# Side-chain swaps in an antibody Fv directed at a DUF1540 protein

The target was a DUF1540 domain-containing protein from Aminipila. Its binding site consisted mostly of loops, with small contributions from helix and strand.

Target sequence: MPALQCTVVPCSYNEKGCCCRPSIQVKGQTAHVSTDTACQSFAEKTQNQMISGVQYHSPNQSLSVDCDAHRCVYNKDQKCSAESVAINYGYSGTECSSFKQS

Starting Fv: VH: QVQLVQSGAEVKKPGASVKVSCKAFGYTFTSGNIHWVRQAPGQGLEWVGWIRIVLDMTRYAQKFQGRVTMTRDTSISTAYMELSRLRSDDTAVYYCARVSRESEFGLDSWGQGTMVTVSS VL: DIQMTQSPSSVSASVGDRVTIACQASQYIYDYLNWYQQRPGKAPQLLIYKASTLHSGVPSRFSGSGSGTDFTLTINSLQPEDFATYYCQQTFTFKFTFGGGTKLEIK

Co-folded model of the target and the binder:
Amino acid sequence: MPALQCTVVPCSYNEKGCCCRPSIQVKGQTAHVSTDTACQSFAEKTQNQMISGVQYHSPNQSLSVDCDAHRCVYNKDQKCSAESVAINYGYSGTECSSFKQS
Amino acid sequence: QVQLVQSGAEVKKPGASVKVSCKAFGYTFTSGNIHWVRQAPGQGLEWVGWIRIVLDMTRYAQKFQGRVTMTRDTSISTAYMELSRLRSDDTAVYYCARVSRESEFGLDSWGQGTMVTVSS
Amino acid sequence: DIQMTQSPSSVSASVGDRVTIACQASQYIYDYLNWYQQRPGKAPQLLIYKASTLHSGVPSRFSGSGSGTDFTLTINSLQPEDFATYYCQQTFTFKFTFGGGTKLEIK
């Protein structure tokens, strides 16, 4: 499971650069560069947002990363095999900054 | 030079739909996002929604959820906004705008606007 | 959605004056705030992003400050071309709410 660093402060699961989810989904099926990817598990901070019956309360330093960015060298059967993954918040939205095209 | 060119003014009856286009020039269309912002006559700016072009991912203001659809055609560098079940308070100028690469979400290039008038 | 409240709704001032415009967010948004200028009949133009950073080509008489929930746009030495409506916009959530606007009229 990759180590995760996440700078997406607006996400409800972000806590001090870690993610409170046990896994994340990265979307990037047609990606050629990192800015073509996104964290599909992003949820904005709201007081009234309904979360499914599973509650995520503790930050994880490592977690499962499911990813459809098949052009990424770290993608093995739609799972990330990188030692570490960085999710950043930039002008295009969320992105996987560890994306590397083969 | 970045330029966004929108389709022409539209007059619609209540209950109809409108589809506004926004053609991009002067930058790599797939590297960014398009926002849609409207302004009713004499009123302030109202964010309608946003599309991430490569991912075909959208987010809409809650007020428009279920009535708006944002799409794009990357082969012609064009974004679209379709608003359905129109009513008179949808009368507004509709702008498309592009984010700044230097800011997280600064809208640094705007289309000329498309007037949509909804009248009986 | 995050609500953005601007004050005042309108202001009249003379050339050379210092004008401040306030913007308040309904929740903590750190520094995720932009300012726009809209002249009559024109599309809006970006002035300031990330609360305090001037966009390229914007005159230095414009400045932004604040963080959290309270933000200010300041125009030092008001010029005739500054007659416009000014909008703040939060960018903390991906639903990018605008303030109601402040109309600046030059006496």

Structures and outcomes alike came from computation, with no experimental measurement. Binder residues carry H: for the heavy chain or L: for the light chain, and target residues have no prefix. Numbering is sequential along each chain.

In the starting model, loops from both chains surrounded the target segment from Tyr89 to Thr94. CDR-H2 also met Lys27 and the stretch from Thr35 to Ala38, while CDR-L3 reached Val9, Pro10, Phe42 and Glu44.

## Candidate 1: H:F105I + L:T93R

Combining H:F105I in CDR-H3 with L:T93R in CDR-L3 scored below the starting design. H:Phe105 had lain against Tyr89, Tyr91 and Gly93, whereas isoleucine made no lasting contact. L:Arg93 touched Thr46 instead of Glu44, and the contacts around Tyr91 were rearranged. Loss of the aromatic ring was a plausible cause, although the swaps were not separated.

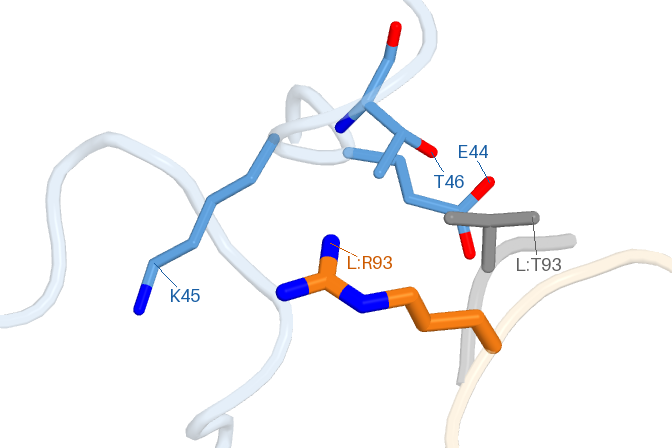
L:T93R near Glu44, Lys45 and Thr46, with the old side chain gray, the new one orange and target residues blue. Here and below, any dashes link polar atoms that lie close in one sampled model; the text goes by what most predictions agree on, which may be fewer bonds.

## Candidate 2: H:R52K

The CDR-H2 swap H:R52K was predicted to strengthen binding and gave the new running best. Arginine had hydrogen-bonded to the backbone of Thr35, Thr37, Ser92 and Thr94. Lysine kept these bonds except that to Thr94 and leaned against Asp36, while H:Leu55 gained contact with Gly28. Its compact ammonium group may fit among the backbone carbonyls better than a broad guanidinium.

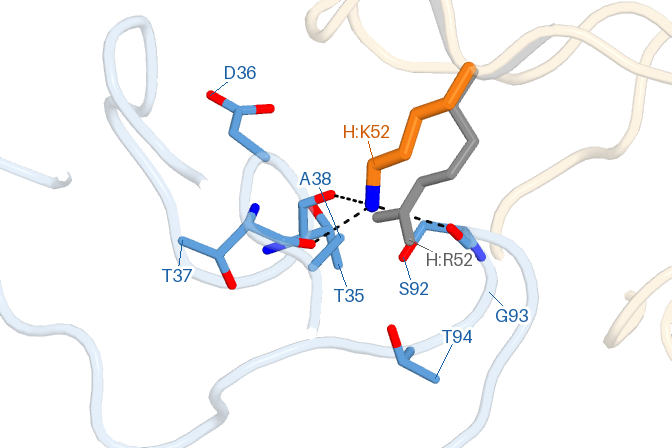
H:R52K beside Thr35 to Ala38 and Ser92 to Thr94.

## Candidate 3: H:F105Y + L:K95Y

The calculation disfavored H:F105Y + L:K95Y relative to the running best. H:Tyr105 preserved the ring contacts and added hydrogen bonds to the backbone of Gly90 and Gly93. In CDR-L3, L:Tyr95 still touched Glu44 but could not form the lysine's salt bridge. The lost charge pair or the cost of burying a hydroxyl may have outweighed the new bonds.

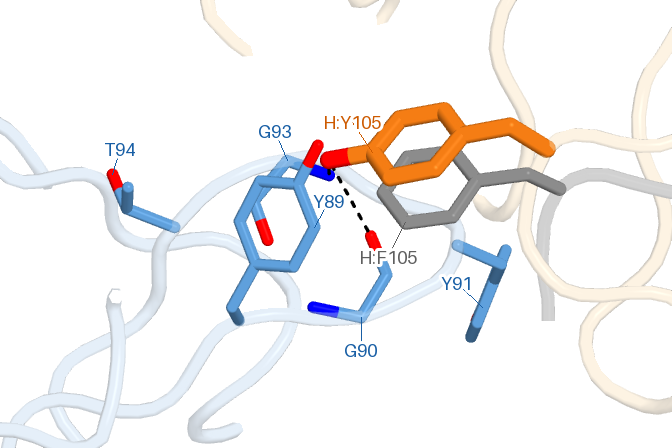
H:F105Y with Tyr89, Gly90, Tyr91 and Gly93.

## Candidate 4: L:F94K

L:F94K, in CDR-L3, was computed to be unfavorable. Phenylalanine had rested against Phe42, Tyr89, Gly93 and Thr94. Lysine retained the aromatic neighbors and gained a backbone hydrogen bond to Glu44, but lost Gly93 and Thr94. This largely nonpolar patch probably accommodates a charged side chain poorly.

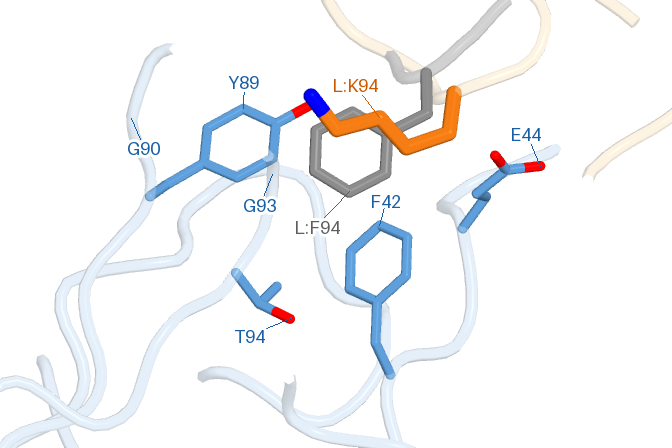
L:F94K among Phe42, Glu44, Tyr89, Gly93 and Thr94.

## Candidate 5: H:K52N

With H:K52N, the design scored far below the running best. Lysine had linked the backbone of Thr35 and Thr37 to that of Ser92, but the asparagine variant could not be placed reliably on the target. A shorter, neutral side chain presumably could not bridge these segments.

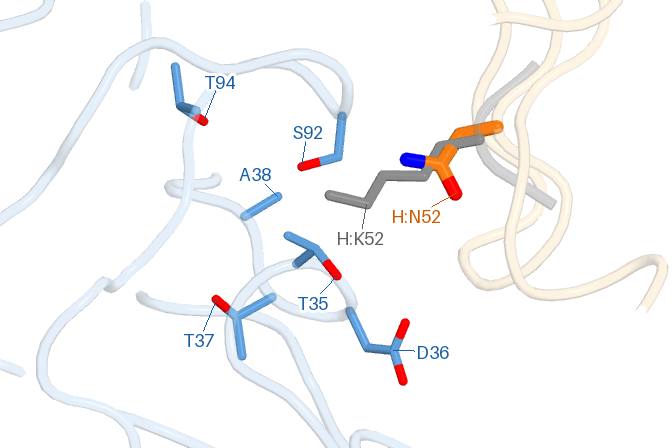
H:K52N near Thr35, Asp36, Thr37 and Ser92.

## Candidate 6: H:N33L + L:T93S + L:F94M

Together, H:N33L + L:T93S + L:F94M were predicted to be advantageous, and they joined H:Lys52 in the running best. In CDR-H1, H:Asn33 had only grazed Tyr91, Ser92 and Gly93, whereas leucine settled against Ser92. L:Ser93, like the threonine before it, made only marginal contact. L:Met94 kept Phe42, Tyr89 and Thr94 and gave up Gly93. A closer fit at Ser92 with a still hydrophobic L:94 could explain the gain, but no single swap could be credited.

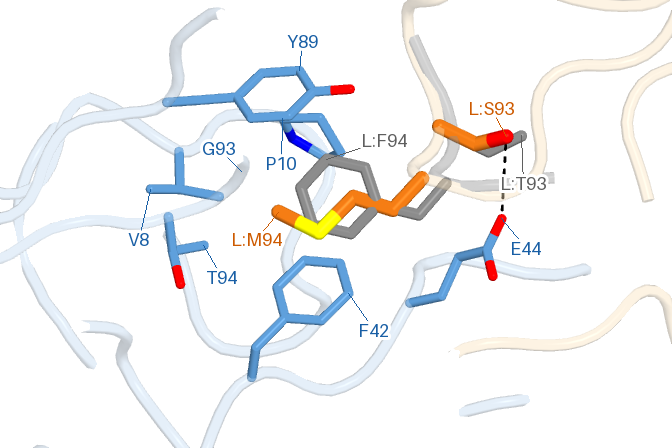
L:F94M and L:T93S with Pro10, Phe42, Glu44, Tyr89 and Thr94.

## Candidate 7: H:K52T + H:L55H + L:F92R

The set H:K52T + H:L55H + L:F92R was predicted to be severely damaging, and no dependable model of the complex emerged. In the running best, H:Lys52 had bonded to the target backbone, H:Leu55 had covered Lys27, Gly28 and Asp36 to Ala38, and L:Phe92 had lain over Val9 and Pro10. Given candidate 5, losing the lysine may have been enough, although both hydrophobic residues were also exchanged for polar ones.

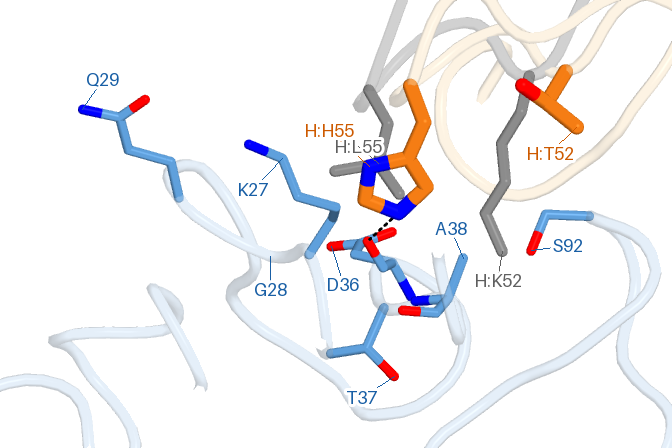
H:L55H and H:K52T beside Lys27, Gly28, Asp36 to Ala38 and Ser92.

## Candidate 8: H:K52I

H:K52I was strongly disfavored by the calculation and left the binding mode uncertain. An isoleucine side chain cannot donate the hydrogen bonds that lysine made in the running best to Thr35, Thr37, Ser92 and Thr94. Together with the asparagine result, this suggested a need for a long, positively charged donor.

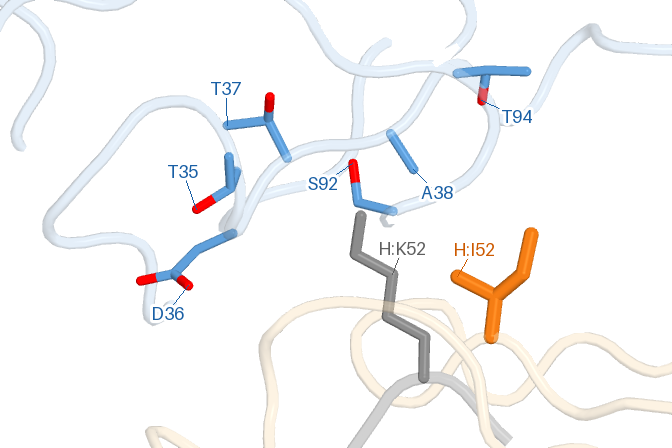
H:K52I near Thr35, Thr37, Ser92 and Thr94.

## Candidate 9: H:R101P

In CDR-H3, H:R101P scored about level with the running best and was not adopted. Proline touched Tyr91 as arginine had, while H:Met57 lost contact with Lys27. The interaction with Tyr91 apparently did not depend on the arginine's charge or length.

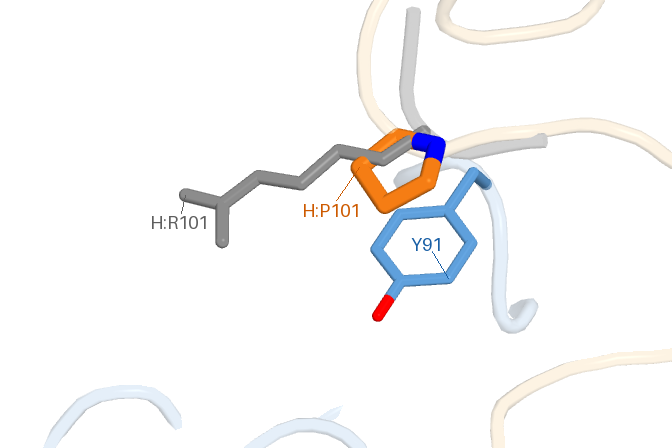
H:R101P next to Tyr91.

## Candidate 10: H:V54A + L:F96R

The pair H:V54A + L:F96R scored above the running best and was carried forward. In CDR-H2, alanine kept the valine's backbone hydrogen bond to Thr30 and its contact with Asp36, but no longer pressed against Thr30. In CDR-L3, L:Phe96 had scarcely reached Tyr89, whereas arginine hydrogen-bonded to it.

Further hydrogen bonds appeared between H:Ser31 and Tyr91, between the backbones of H:Glu104 and Tyr91, and from the L:Met94 backbone to Glu44. Some packing at Asp36, Glu44 and Thr94 was lost. The richer polar network probably accounted for the gain, though neither swap was tested alone.

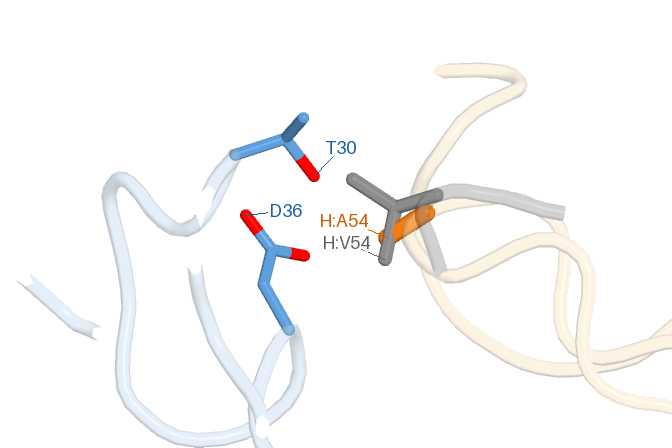
H:V54A with Thr30 and Asp36.

## Candidate 11: H:R101P

Applied to the updated running best, H:R101P was predicted to be tolerated, with no clear benefit. Proline again preserved the contact with Tyr91, supporting the view that charge mattered little here. Arginine was retained.

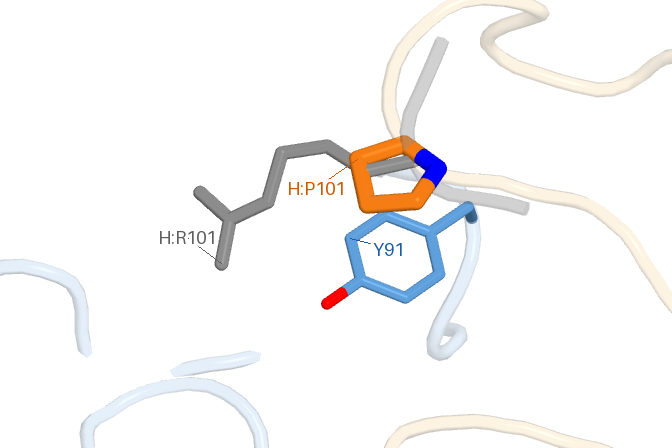
H:R101P alongside Tyr91.

## Candidate 12: H:R59Q

The CDR-H2 swap H:R59Q was computed to be roughly neutral and was not kept. Arginine had formed a salt bridge with Glu44, while glutamine had no persistent target partner. The bridge seemed to contribute little, perhaps because the cost of desolvating the charges offset their attraction.

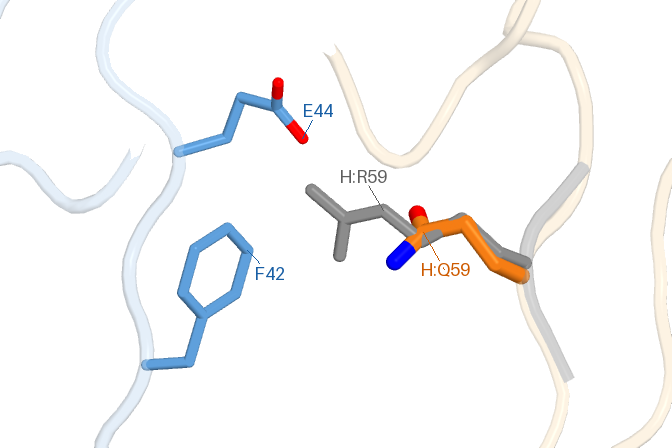
H:R59Q near Phe42 and Glu44.

## Candidate 13: H:L33K

H:L33K, in CDR-H1, was predicted to weaken binding. Lysine contacted Ser92 as leucine had, and H:Lys52 also moved against that residue. However, the backbone bond between H:Glu104 and Tyr91 disappeared, as did the contact of H:Leu55 with Gly28. Another positive charge close to H:Lys52 may have disturbed the surrounding fit.

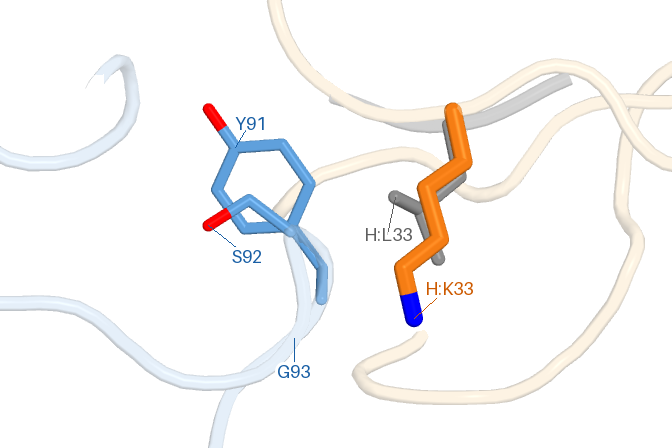
H:L33K beside Tyr91, Ser92 and Gly93.

## Candidate 14: H:G32T + H:L55S

Pairing H:G32T in CDR-H1 with H:L55S in CDR-H2 was computed to be highly unfavorable. Threonine lay against Tyr91 and bonded to its backbone, where glycine had made little contact. H:Ser55 touched Lys27 and formed a backbone hydrogen bond to it, but surrendered the leucine's contacts with Gly28 and Asp36 to Ala38. The H:Ser31 bond to Tyr91 and the H:Arg59 salt bridge also vanished. Loss of the leucine's broad coverage was a likely cause, though replacing glycine could also have strained CDR-H1.

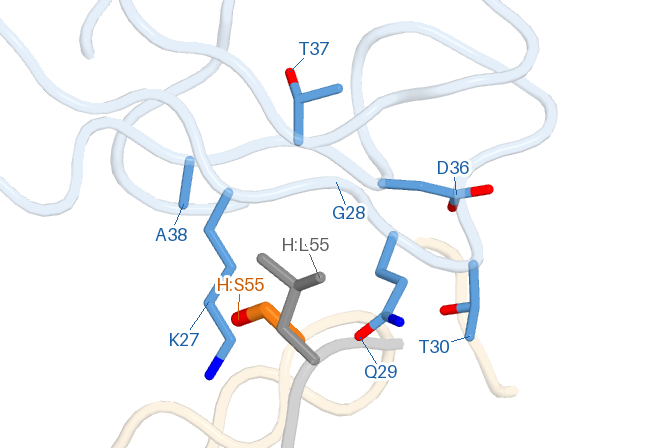
H:L55S with Lys27 to Thr30 and Asp36 to Ala38.

## Candidate 15: H:V99M

The CDR-H3 swap H:V99M scored below the running best. Methionine met Tyr91 as valine had, but the backbone bond from H:Glu104 to Tyr91 and the H:Leu55 contact with Gly28 were lost. The longer side chain may have crowded Tyr91 out of its hydrogen-bonding position.

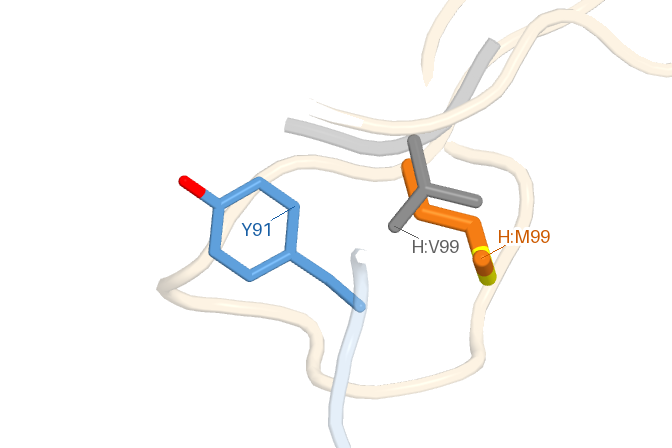
H:V99M next to Tyr91.

## The final design and the target's preferences

Candidate 10 was the best overall and scored far above the start, with a confidently predicted interface. It carried H:N33L + H:R52K + H:V54A + L:T93S + L:F94M + L:F96R.

Final Fv: VH: QVQLVQSGAEVKKPGASVKVSCKAFGYTFTSGLIHWVRQAPGQGLEWVGWIKIALDMTRYAQKFQGRVTMTRDTSISTAYMELSRLRSDDTAVYYCARVSRESEFGLDSWGQGTMVTVSS VL: DIQMTQSPSSVSASVGDRVTIACQASQYIYDYLNWYQQRPGKAPQLLIYKASTLHSGVPSRFSGSGSGTDFTLTINSLQPEDFATYYCQQTFSMKRTFGGGTKLEIK

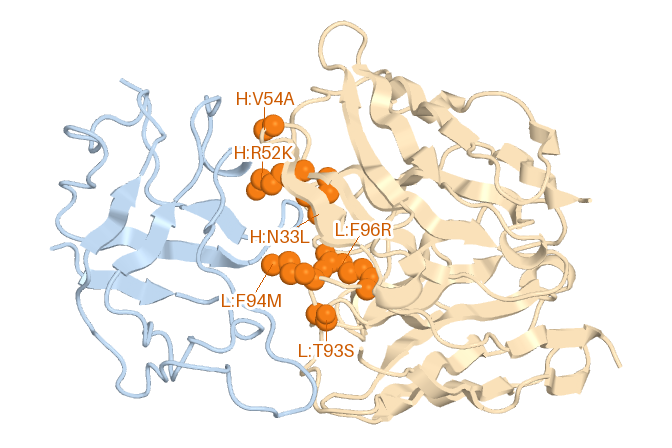
The whole final complex, with the target pale blue, the binder pale orange and side chains that differ from the start as orange spheres.

The predictions most clearly favored a long, positively charged donor at H:52, bridging the target backbone at Thr35, Thr37, Ser92 and Thr94. Lysine was preferred to arginine, and asparagine and isoleucine were strongly disfavored.

Around this anchor, the favored designs had hydrophobic side chains: leucine at H:33 against Ser92, leucine at H:55 across Lys27 and Asp36 to Ala38, and methionine or phenylalanine at L:94 beside Phe42 and Tyr89. The target's Tyr89 and Tyr91 were best served by a compact valine at H:99, phenylalanine at H:105 and a hydrogen-bonding arginine at L:96. The evidence for H:55, H:105 and L:96 came only from combined swaps, whereas single swaps indicated that the charge at either H:59 or H:101 could be spared.

Overall, the predictions favored keeping the reach and charge of H:52, avoiding lysine at H:33 and L:94, avoiding extra length at H:99, and not trading broad packing for an isolated hydrogen bond.